Designing a minibinder for a hemerythrin-like protein

The target, a hemerythrin-like domain-containing protein from Chloroflexota: MERDPRLRRLSEEHHHGLAFALRIERELPEADDEALGELYADLLRFWTRGLLPHFHTESECLLARLMRHTGPDDRRVRRLLRDHVGMEALVAWMRDNEGNPRARREALMLFGESLRSHIRWEERTFFEALQDTLKDEELDAAGGEIEERLPKPTRVPWEAD

The starting binder, 63 residues long: RRDRRDIRRQIKRFILEYIAEKIPDLGYEFDDMTYGDAGDPFRRFTIFYQLLVLIDIALSYLE

Backbone model:
């Protein structure tokens, strides 16, 4: 039940994403404004250091190769782009609404739900499609590019320095 | 509550506007590839398909 080694680095990062999504789910209902601010600061660090580079790596290394086989009408191509741009927009919304805790809280909740759903879908559907569709040469090339872009960190990506 | 529904409606509209702003940016990038791109059909192909997908996503929010 091991992930293809050429995709494994991305699956390792998915553990951090699922952990953060669970953290949002558990902490947000009881968070006061101070706790909300701390969770938001951690989200921005995670987004900048981990998620956005992760999304760009998926699009540029994997989605681009998949689209050559499927064209743009493939439901998996469309969902990857929709989920990524949706979460990007939610982060932008939160930045535009830093003075409005209610607006930020709602987007944080939606972000956590979207992130969890997105990661589970990638592991169950998107990565399986890549393994079934891409040639070994394409997966080898993508795997090398992924390793160059996403070196393994020694600590969680939202940790304050 | 109704406050949460209002905020969710505002977020949905914001997402549509965010996507709509990306479409012209990709269009300019695609035009640049068309004028100056000799031997990079892969990137031009990828940008073209991203445009089609983003347009379709934006249209889904209008419904």
């Amino acid at each position: 039940m091991e992930r293809d080694p050429r995709l494994r680095r991305l699956s390792e990062e998915h553990h951090h994403g699922l952990a953060f999504a669970l953290r949002i789910e558990r902490e947000l209902p009881e968070a006061d404004d101070e706790a909300l601010g701390e969770l938001y600061a951690d989200l921005l660090r995670f987004w900048t250091r981990g998620l956005l580079p992760h999304f760009h790596t998926e699009s540029e290394c994997l989605l681009a190769r998949l689209m050559r086989h499927t064209g743009p009408d493939d439901r998996r191509v469309r969902r990857l782009l929709r989920d990524h741009v949706g979460m990007e927009a939610l982060v932008a919304w939160m930045r535009d609404n830093e003075g409005n805790p209610r607006a930020r809280r709602e987007a944080l909740m939606l972000f956590g739900e979207s992130l969890r759903s997105h990661i589970r879908w990638e592991e169950r559907t998107f990565f399986e499609a890549l393994q079934d569709t891409l040639k070994d040469e394409e997966l080898d090339a993508a795997g090398g590019e992924i390793e160059e872009r996403l070196p393994k960190p020694t600590r969680v990506p939202w940790e304050a320095d | 509550r109704r406050d949460r529904r209002d905020i969710r409606r505002q977020i949905k509209r914001f997402i549509l506007e965010y996507i709509a702003e990306k479409i012209p940016d990709l269009g300019y990038e695609f035009d640049d590839m068309t004028y100056g791109d000799a031997g990079d059909p892969f990137r031009r192909f990828t940008i073209f398909y991203q445009l089609l997908v983003l347009i379709d996503i934006a249209l889904s929010y209008l419904e």

The site is mostly helical. The binder's first helix lies along target residues from Val85 to Leu110, including Glu88, Trp93 and Glu106. Its second helix covers a patch from Ala64 to Arg82, rich in arginine and including the loop residues Gly71 and Pro72.

All structures and binding effects here are computed predictions, not experimental measurements. Each variant is made by editing the baseline, the best binder so far, and is compared with it.

1. Is the S60E variant worse at binding the target than the baseline? Prediction: no, it is better. Ser60, on the binder's second helix, only grazes the target's Arg82. Glutamate reaches further and lightly touches both Arg78 and Arg82. The contacts are slight, but a negative charge beside these positive side chains plausibly explains the gain. S60E joins the baseline.

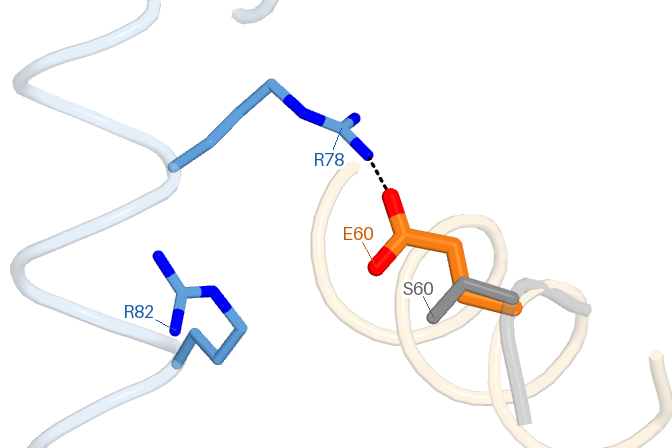
S60E beside the target's Arg78 and Arg82, with the old side chain in gray, the new one in orange and target residues in blue. The close-ups each come from a single predicted structure, whose polar contacts are dashed; the discussion ignores those that don't recur across predictions.

2. Would the T46D variant bind the target more weakly than the baseline, or more strongly? Prediction: probably neither; they are roughly equal. Like threonine, aspartate at this second-helix position rests against the target's Ala64, and it adds a salt bridge to Arg68. Meanwhile, the binder's Phe42 loses contact with the target's Ala64 and Arg65. The new charge pair and the lost packing may cancel out. The baseline is unchanged.

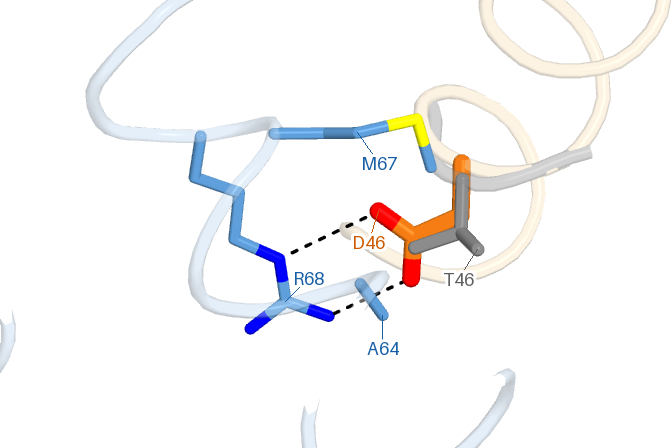
T46D with the target's Ala64, Met67 and Arg68.

3. Is binding preserved in the variant with Y18D and F42S? Prediction: no, it is greatly reduced. In the baseline, Tyr18 on the first helix lies across the target's Val85, Glu88, Ala89 and Ala92 and hydrogen-bonds to Glu88. Phe42 on the second helix covers the target's Ala64, Arg65 and Arg68. The variant cannot be placed reliably on the target. Removing both rings sacrifices packing surface, and aspartate could repel Glu88, but the effects cannot be separated. Neither edit is kept.

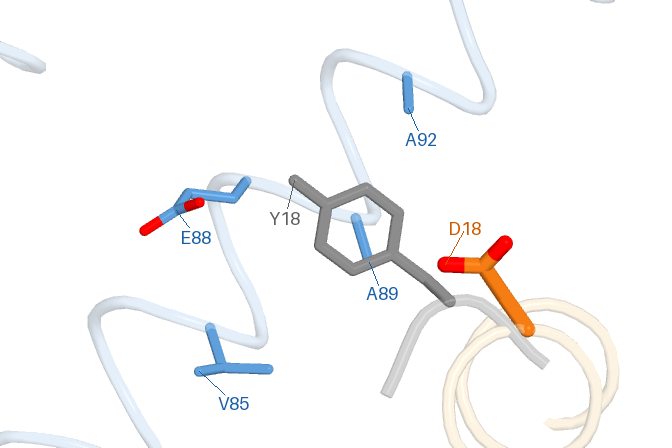
Y18D with the target's Val85, Glu88, Ala89 and Ala92.

4. Judge the Y49R variant: does binding drop? Prediction: yes, it drops. Tyr49 on the second helix sits against the target's Met67, Gly71 and Pro72. Arginine still meets Met67 and Pro72, but not Gly71. That small change need not be the cause; a positive charge may simply be unwelcome on a patch already rich in arginine. The edit is set aside.

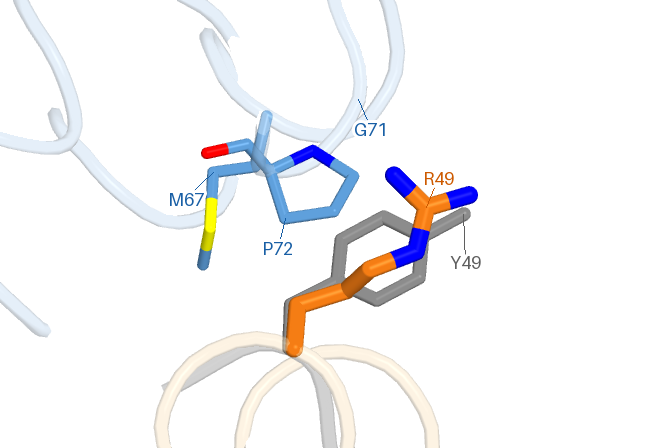
Y49R with the target's Met67, Gly71 and Pro72.

5. Would you expect I7L with E60A to help the binder engage the target? Prediction: no, the pair should hinder it. Leucine at position 7 on the first helix touches the same target residues as isoleucine: Arg102, Ala103 and Glu106. Alanine at 60 gives up glutamate's charge and its light contact with the target's Arg78 and Arg82. This agrees with variant 1, although leucine's different shape could also contribute. The baseline stands.

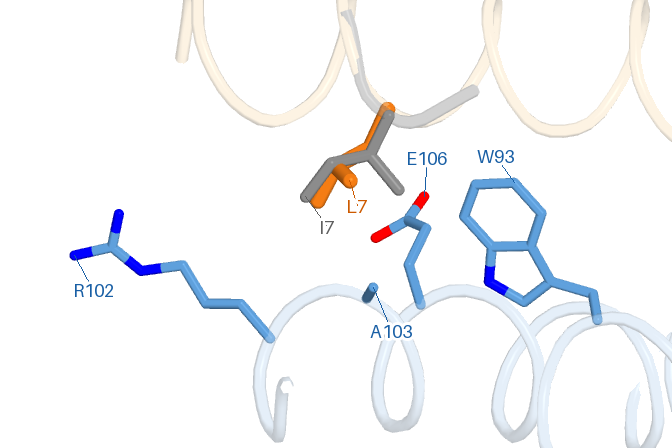
I7L with the target's Trp93, Arg102, Ala103 and Glu106.

6. Is the variant with L54Y and E60D worse at binding than the baseline? Prediction: no, it is about equivalent. Leu54 on the second helix touches the target's Val85, and the larger tyrosine reaches Leu81 too. Aspartate at 60 replaces glutamate's glancing contacts with a salt bridge to the target's Arg78. Either acid may serve here, though the accompanying edit leaves that uncertain. Neither edit is adopted.

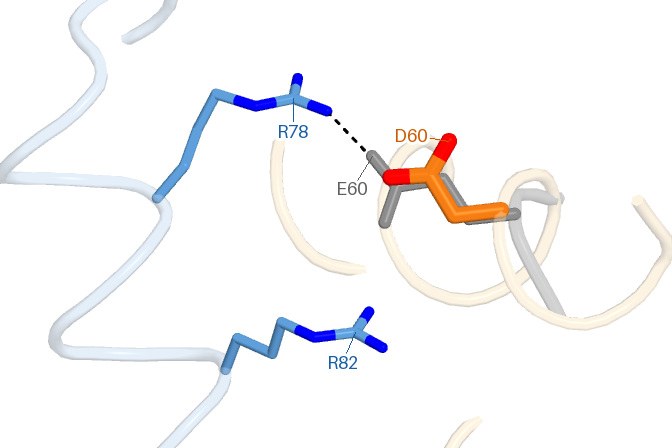
E60D with the target's Arg78 and Arg82.

7. Would the variant with I15V and Y18R bind more weakly, or more strongly? Prediction: much more weakly, most likely. Ile15 normally meets the target's Ala89, one helical turn from Tyr18. With both changed, no dependable binding pose emerges. Arginine could in principle pair with the target's Glu88, but it lacks tyrosine's broad ring, and valine is shorter than isoleucine. Either could loosen the first helix's fit. Both edits are discarded.

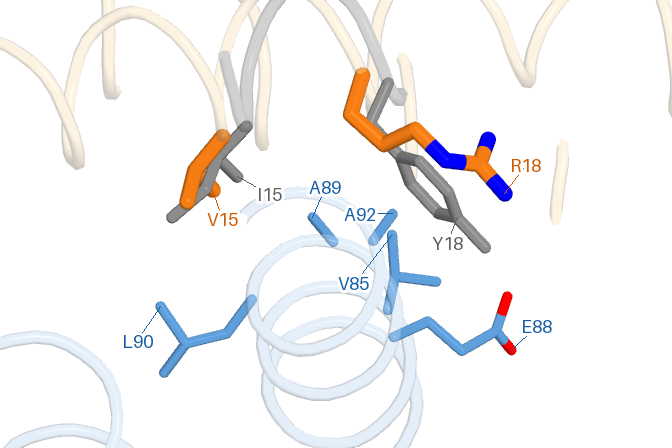
Y18R and I15V with the target's Val85, Glu88, Ala89, Leu90 and Ala92.

8. Is binding preserved in the I57A variant? Prediction: no, it falls sharply. Ile57 on the second helix nestles against the target's Leu81 and Arg82, whose long side chain also offers nonpolar surface. With alanine, the model finds no convincing complex. As the only edit, it points to Ile57 as an anchor, probably through a close hydrophobic fit that a methyl group cannot supply. Ile57 stays.

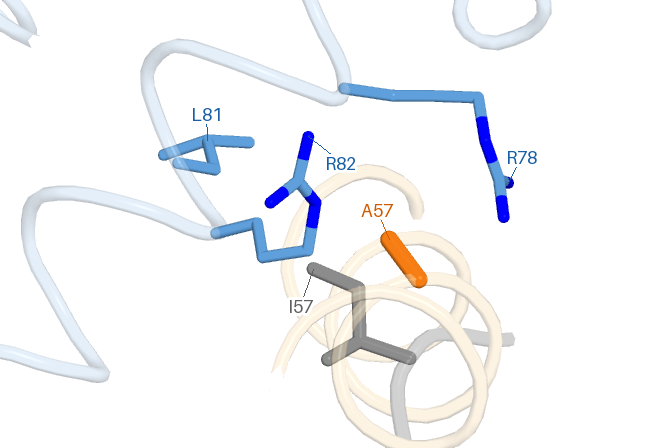
I57A with the target's Arg78, Leu81 and Arg82, the variant overlaid on the baseline's pose.

9. Judge the variant with Q10I and I19L: does binding drop? Prediction: yes, it drops steeply. On the first helix, Gln10 lies against the target's Trp93 and Ile19 against its Val85. Both replacements are hydrophobic and might seem suited to those partners, yet the variant's placement becomes uncertain. Altered branching may spoil the fit, but there are no reliable new contacts to show which edit matters. Neither is retained.

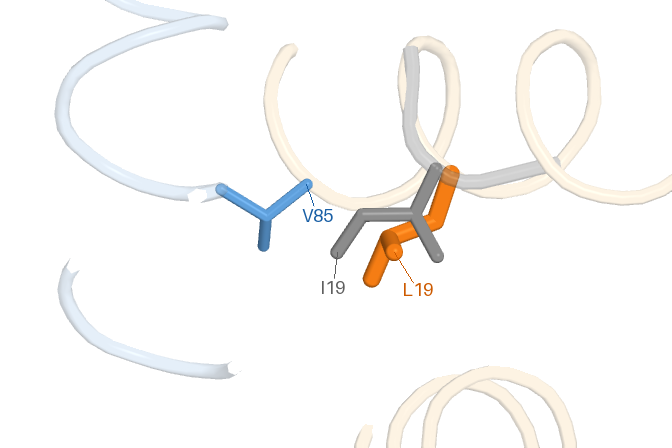
I19L with the target's Val85.

10. Would you expect I15L to help the binder engage the target? Prediction: no, it should hinder it greatly. Leucine touches the target's Ala89 just as isoleucine does, while the binder's neighboring Phe14 loses contact with the target's Asp96. These contacts hardly explain so large an effect. Leucine has the same volume but branches further from the backbone, so shape is a likely factor. Ile15 remains.

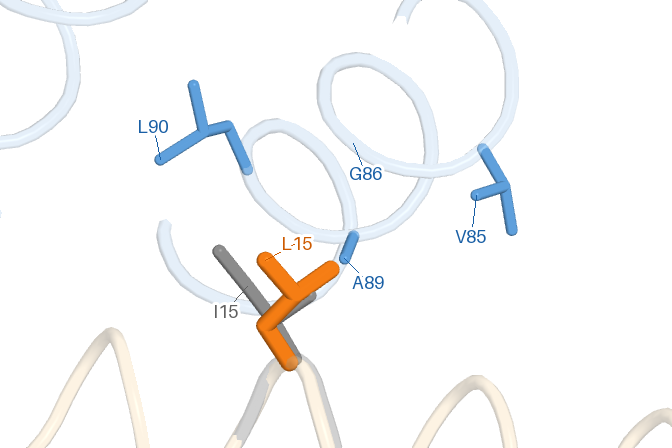
I15L with the target's Val85, Gly86, Ala89 and Leu90.

11. Is the E60Y variant worse at binding than the baseline? Prediction: yes, far worse. Tyrosine leans on the target's Arg82 but loses Arg78 and carries no negative charge. Elsewhere, the binder's Tyr18 and Lys22 come off the target's Val85, and its Phe42 leaves the target's Arg65. The bulky ring appears to unsettle the wider interface as well as removing a favorable charge. Glu60 is kept.

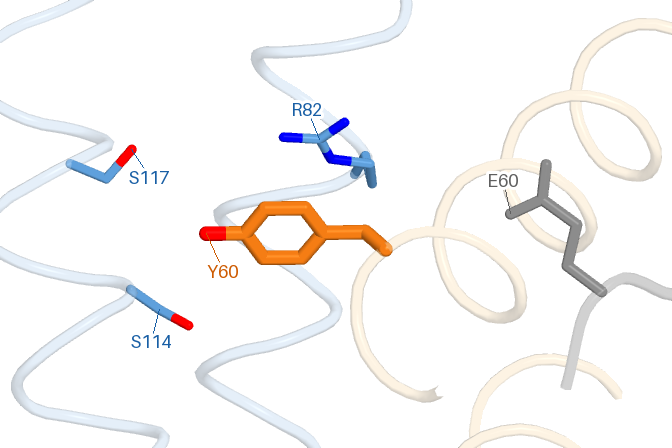
E60Y with the target's Arg82, Ser114 and Ser117, the baseline binder overlaid on the new pose.

12. Would the variant with K22F and I57M bind more weakly, or more strongly? Prediction: probably far more weakly. Lys22 on the first helix touches the target's Val85 and forms a salt bridge with Glu88, which phenylalanine cannot do. Flexible methionine may also fit the target's Leu81 and Arg82 less snugly than Ile57. The variant has no trustworthy pose, and either edit could be responsible. The baseline carries on.

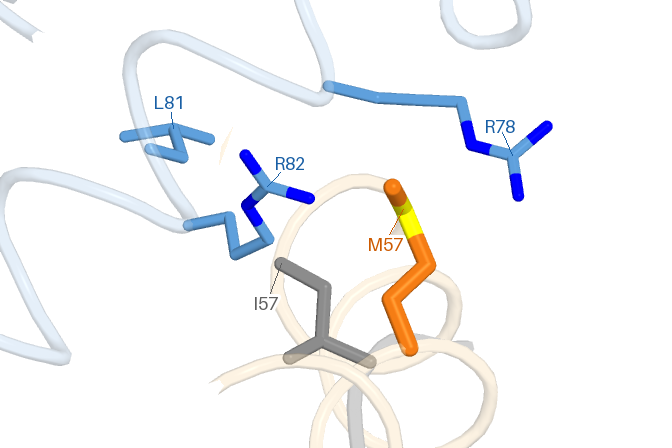
I57M with the target's Arg78, Leu81 and Arg82.

13. Is binding preserved with I15V alone? Prediction: no, it is reduced. Valine still touches the target's Ala89, but on the other helix, the binder's Ile57 loses the target's Leu81. Keeping isoleucine's branching while shortening it costs less than switching to leucine, suggesting that both shape and length count. The milder loss also suggests that Y18R contributes to the outcome of variant 7. The edit is not kept.

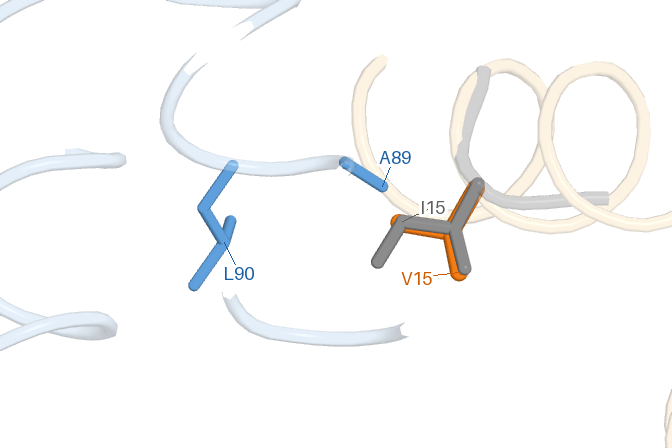
I15V with the target's Ala89 and Leu90.

14. Judge the V53W variant: does binding drop? Prediction: yes, by a wide margin. Val53 on the second helix tucks among the target's Pro72, Arg78 and Leu81. With tryptophan, no well-defined complex is found. The space probably suits a compact hydrophobic group and cannot hold a large double ring. Val53 stays.

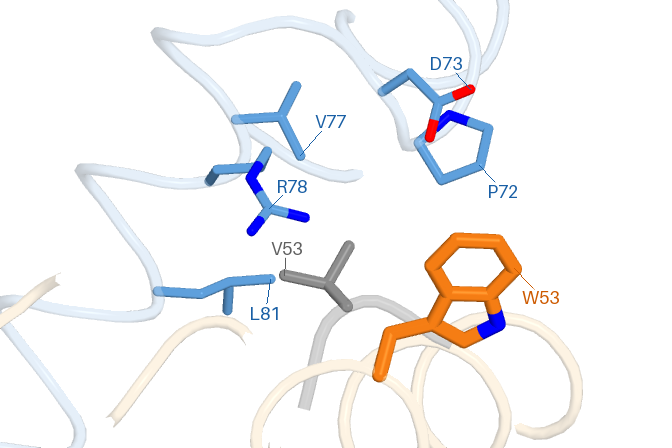
V53W with the target's Pro72, Asp73, Val77, Arg78 and Leu81, the variant overlaid on the baseline's pose.

15. Would you expect P24A with Y49N to help the binder engage the target? Prediction: yes, it should help. Position 24 on the first helix has no lasting target contact with either side chain. Asn49 keeps the target's Met67 and Pro72 but loses Gly71, and the binder's Leu52 now reaches Pro72. A smaller, neutral residue at 49 may let the second helix settle closer, while replacing proline may steady the first. Neither edit can take the credit alone, and both join the baseline.

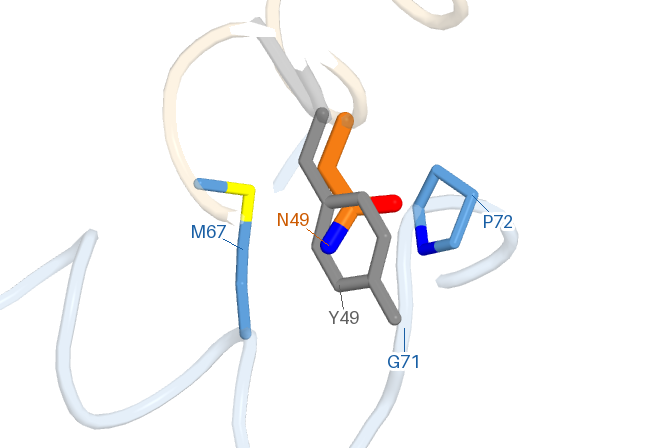
Y49N with the target's Met67, Gly71 and Pro72.

16. Is the variant with I11R and Q50T worse at binding than this baseline? Prediction: no, it is roughly equivalent. Ile11 on the first helix contacts the target's Trp93, Glu106, Ala107 and Leu110. Arginine keeps Trp93 and forms a salt bridge with Glu106 but gives up the rest, while the binder's Arg4 and Ile7 lose their hold on Glu106. On the second helix, Gln50 brushes the target's Ser59, Met67 and Leu81, whereas threonine sits firmly on Leu81 alone. Gains and losses seem to balance, and the baseline is unchanged.

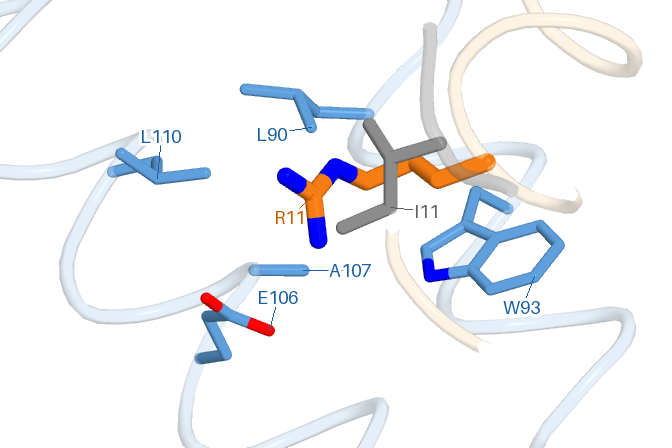
I11R with the target's Leu90, Trp93, Glu106, Ala107 and Leu110.

17. Would the variant with R9E and T46D bind more weakly, or more strongly? Prediction: probably neither. Position 9 on the first helix makes no consistent target contact with either charge. Asp46 repeats the trade in variant 2: it keeps the target's Ala64 and pairs with Arg68, while the binder's Phe42 loses the target's Ala64 and Arg65. The binder's Phe14 also picks up the target's Ala89, with no evident net benefit. Neither edit is carried forward.

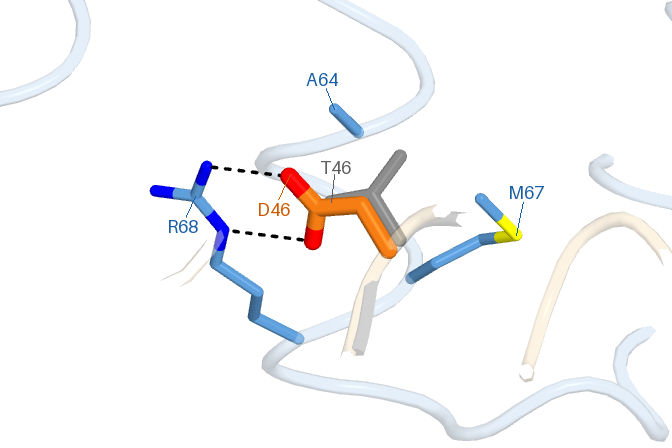
T46D with the target's Ala64, Met67 and Arg68.

18. Is binding preserved in the variant with F42D and T46D? Prediction: yes, essentially preserved. Asp42 only skims the target's Arg68, giving up phenylalanine's packing there and on Ala64 and Arg65. Asp46 also leaves Ala64 but forms a salt bridge with Arg68. The binder's Asp56 comes close to the target's like-charged Asp73. Attraction to the arginines may offset these costs. The ring at 42 thus looks dispensable here, hinting that Y18D is the more damaging edit in variant 3. The baseline stands.

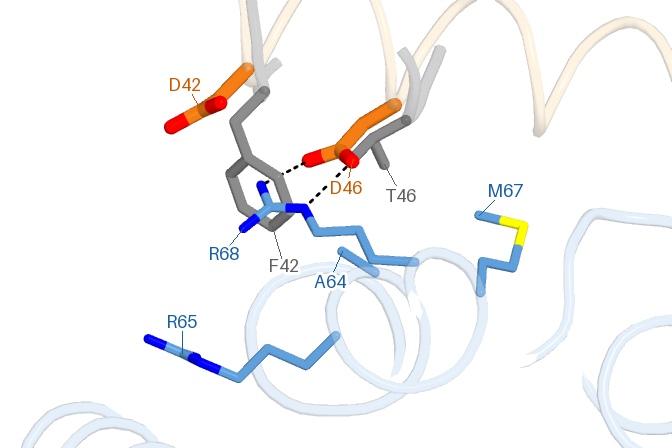
F42D and T46D with the target's Ala64, Arg65, Met67 and Arg68.

The best design overall is variant 15, which carries P24A, Y49N and S60E: RRDRRDIRRQIKRFILEYIAEKIADLGYEFDDMTYGDAGDPFRRFTIFNQLLVLIDIALEYLE

It is predicted to bind far better than the starting design, with a confidently modelled interface in which its Glu60 forms a salt bridge with the target's Arg82.

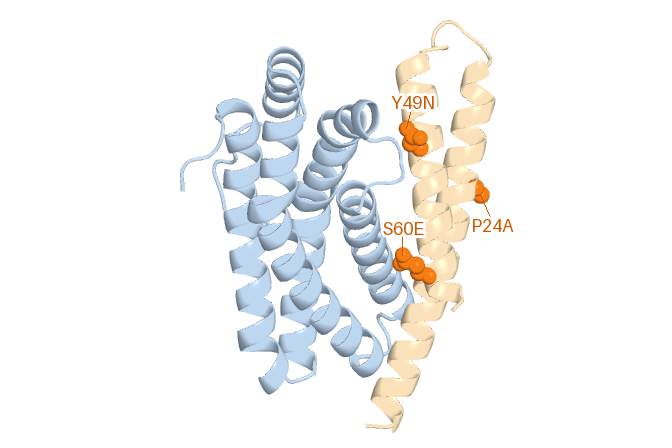
The whole final complex, with the target in pale blue, the binder in pale orange and the side chains that differ from the start as orange spheres.

What does this target want from a binder? The predictions favor closely fitted hydrophobic side chains at the center: isoleucine at 15 against the target's Ala89, valine at 53 among its Pro72, Arg78 and Leu81, and isoleucine at 57 against its Leu81 and Arg82. They also support keeping the binder's Tyr18, Gln10, Ile19 and Lys22, although these change only in paired edits.

Toward the edge, the predictions favor an acid at 60 facing the target's Arg78 and Arg82, and small, neutral asparagine at 49 together with alanine at 24. Binder positions 11, 42 and 46 accept charged residues in the combinations tried, but trading packing for salt bridges brings no predicted gain. The edits to avoid are arginine at 49, a bulky ring at 53 or 60, trimming 57 to alanine, and even conservative swaps at 15.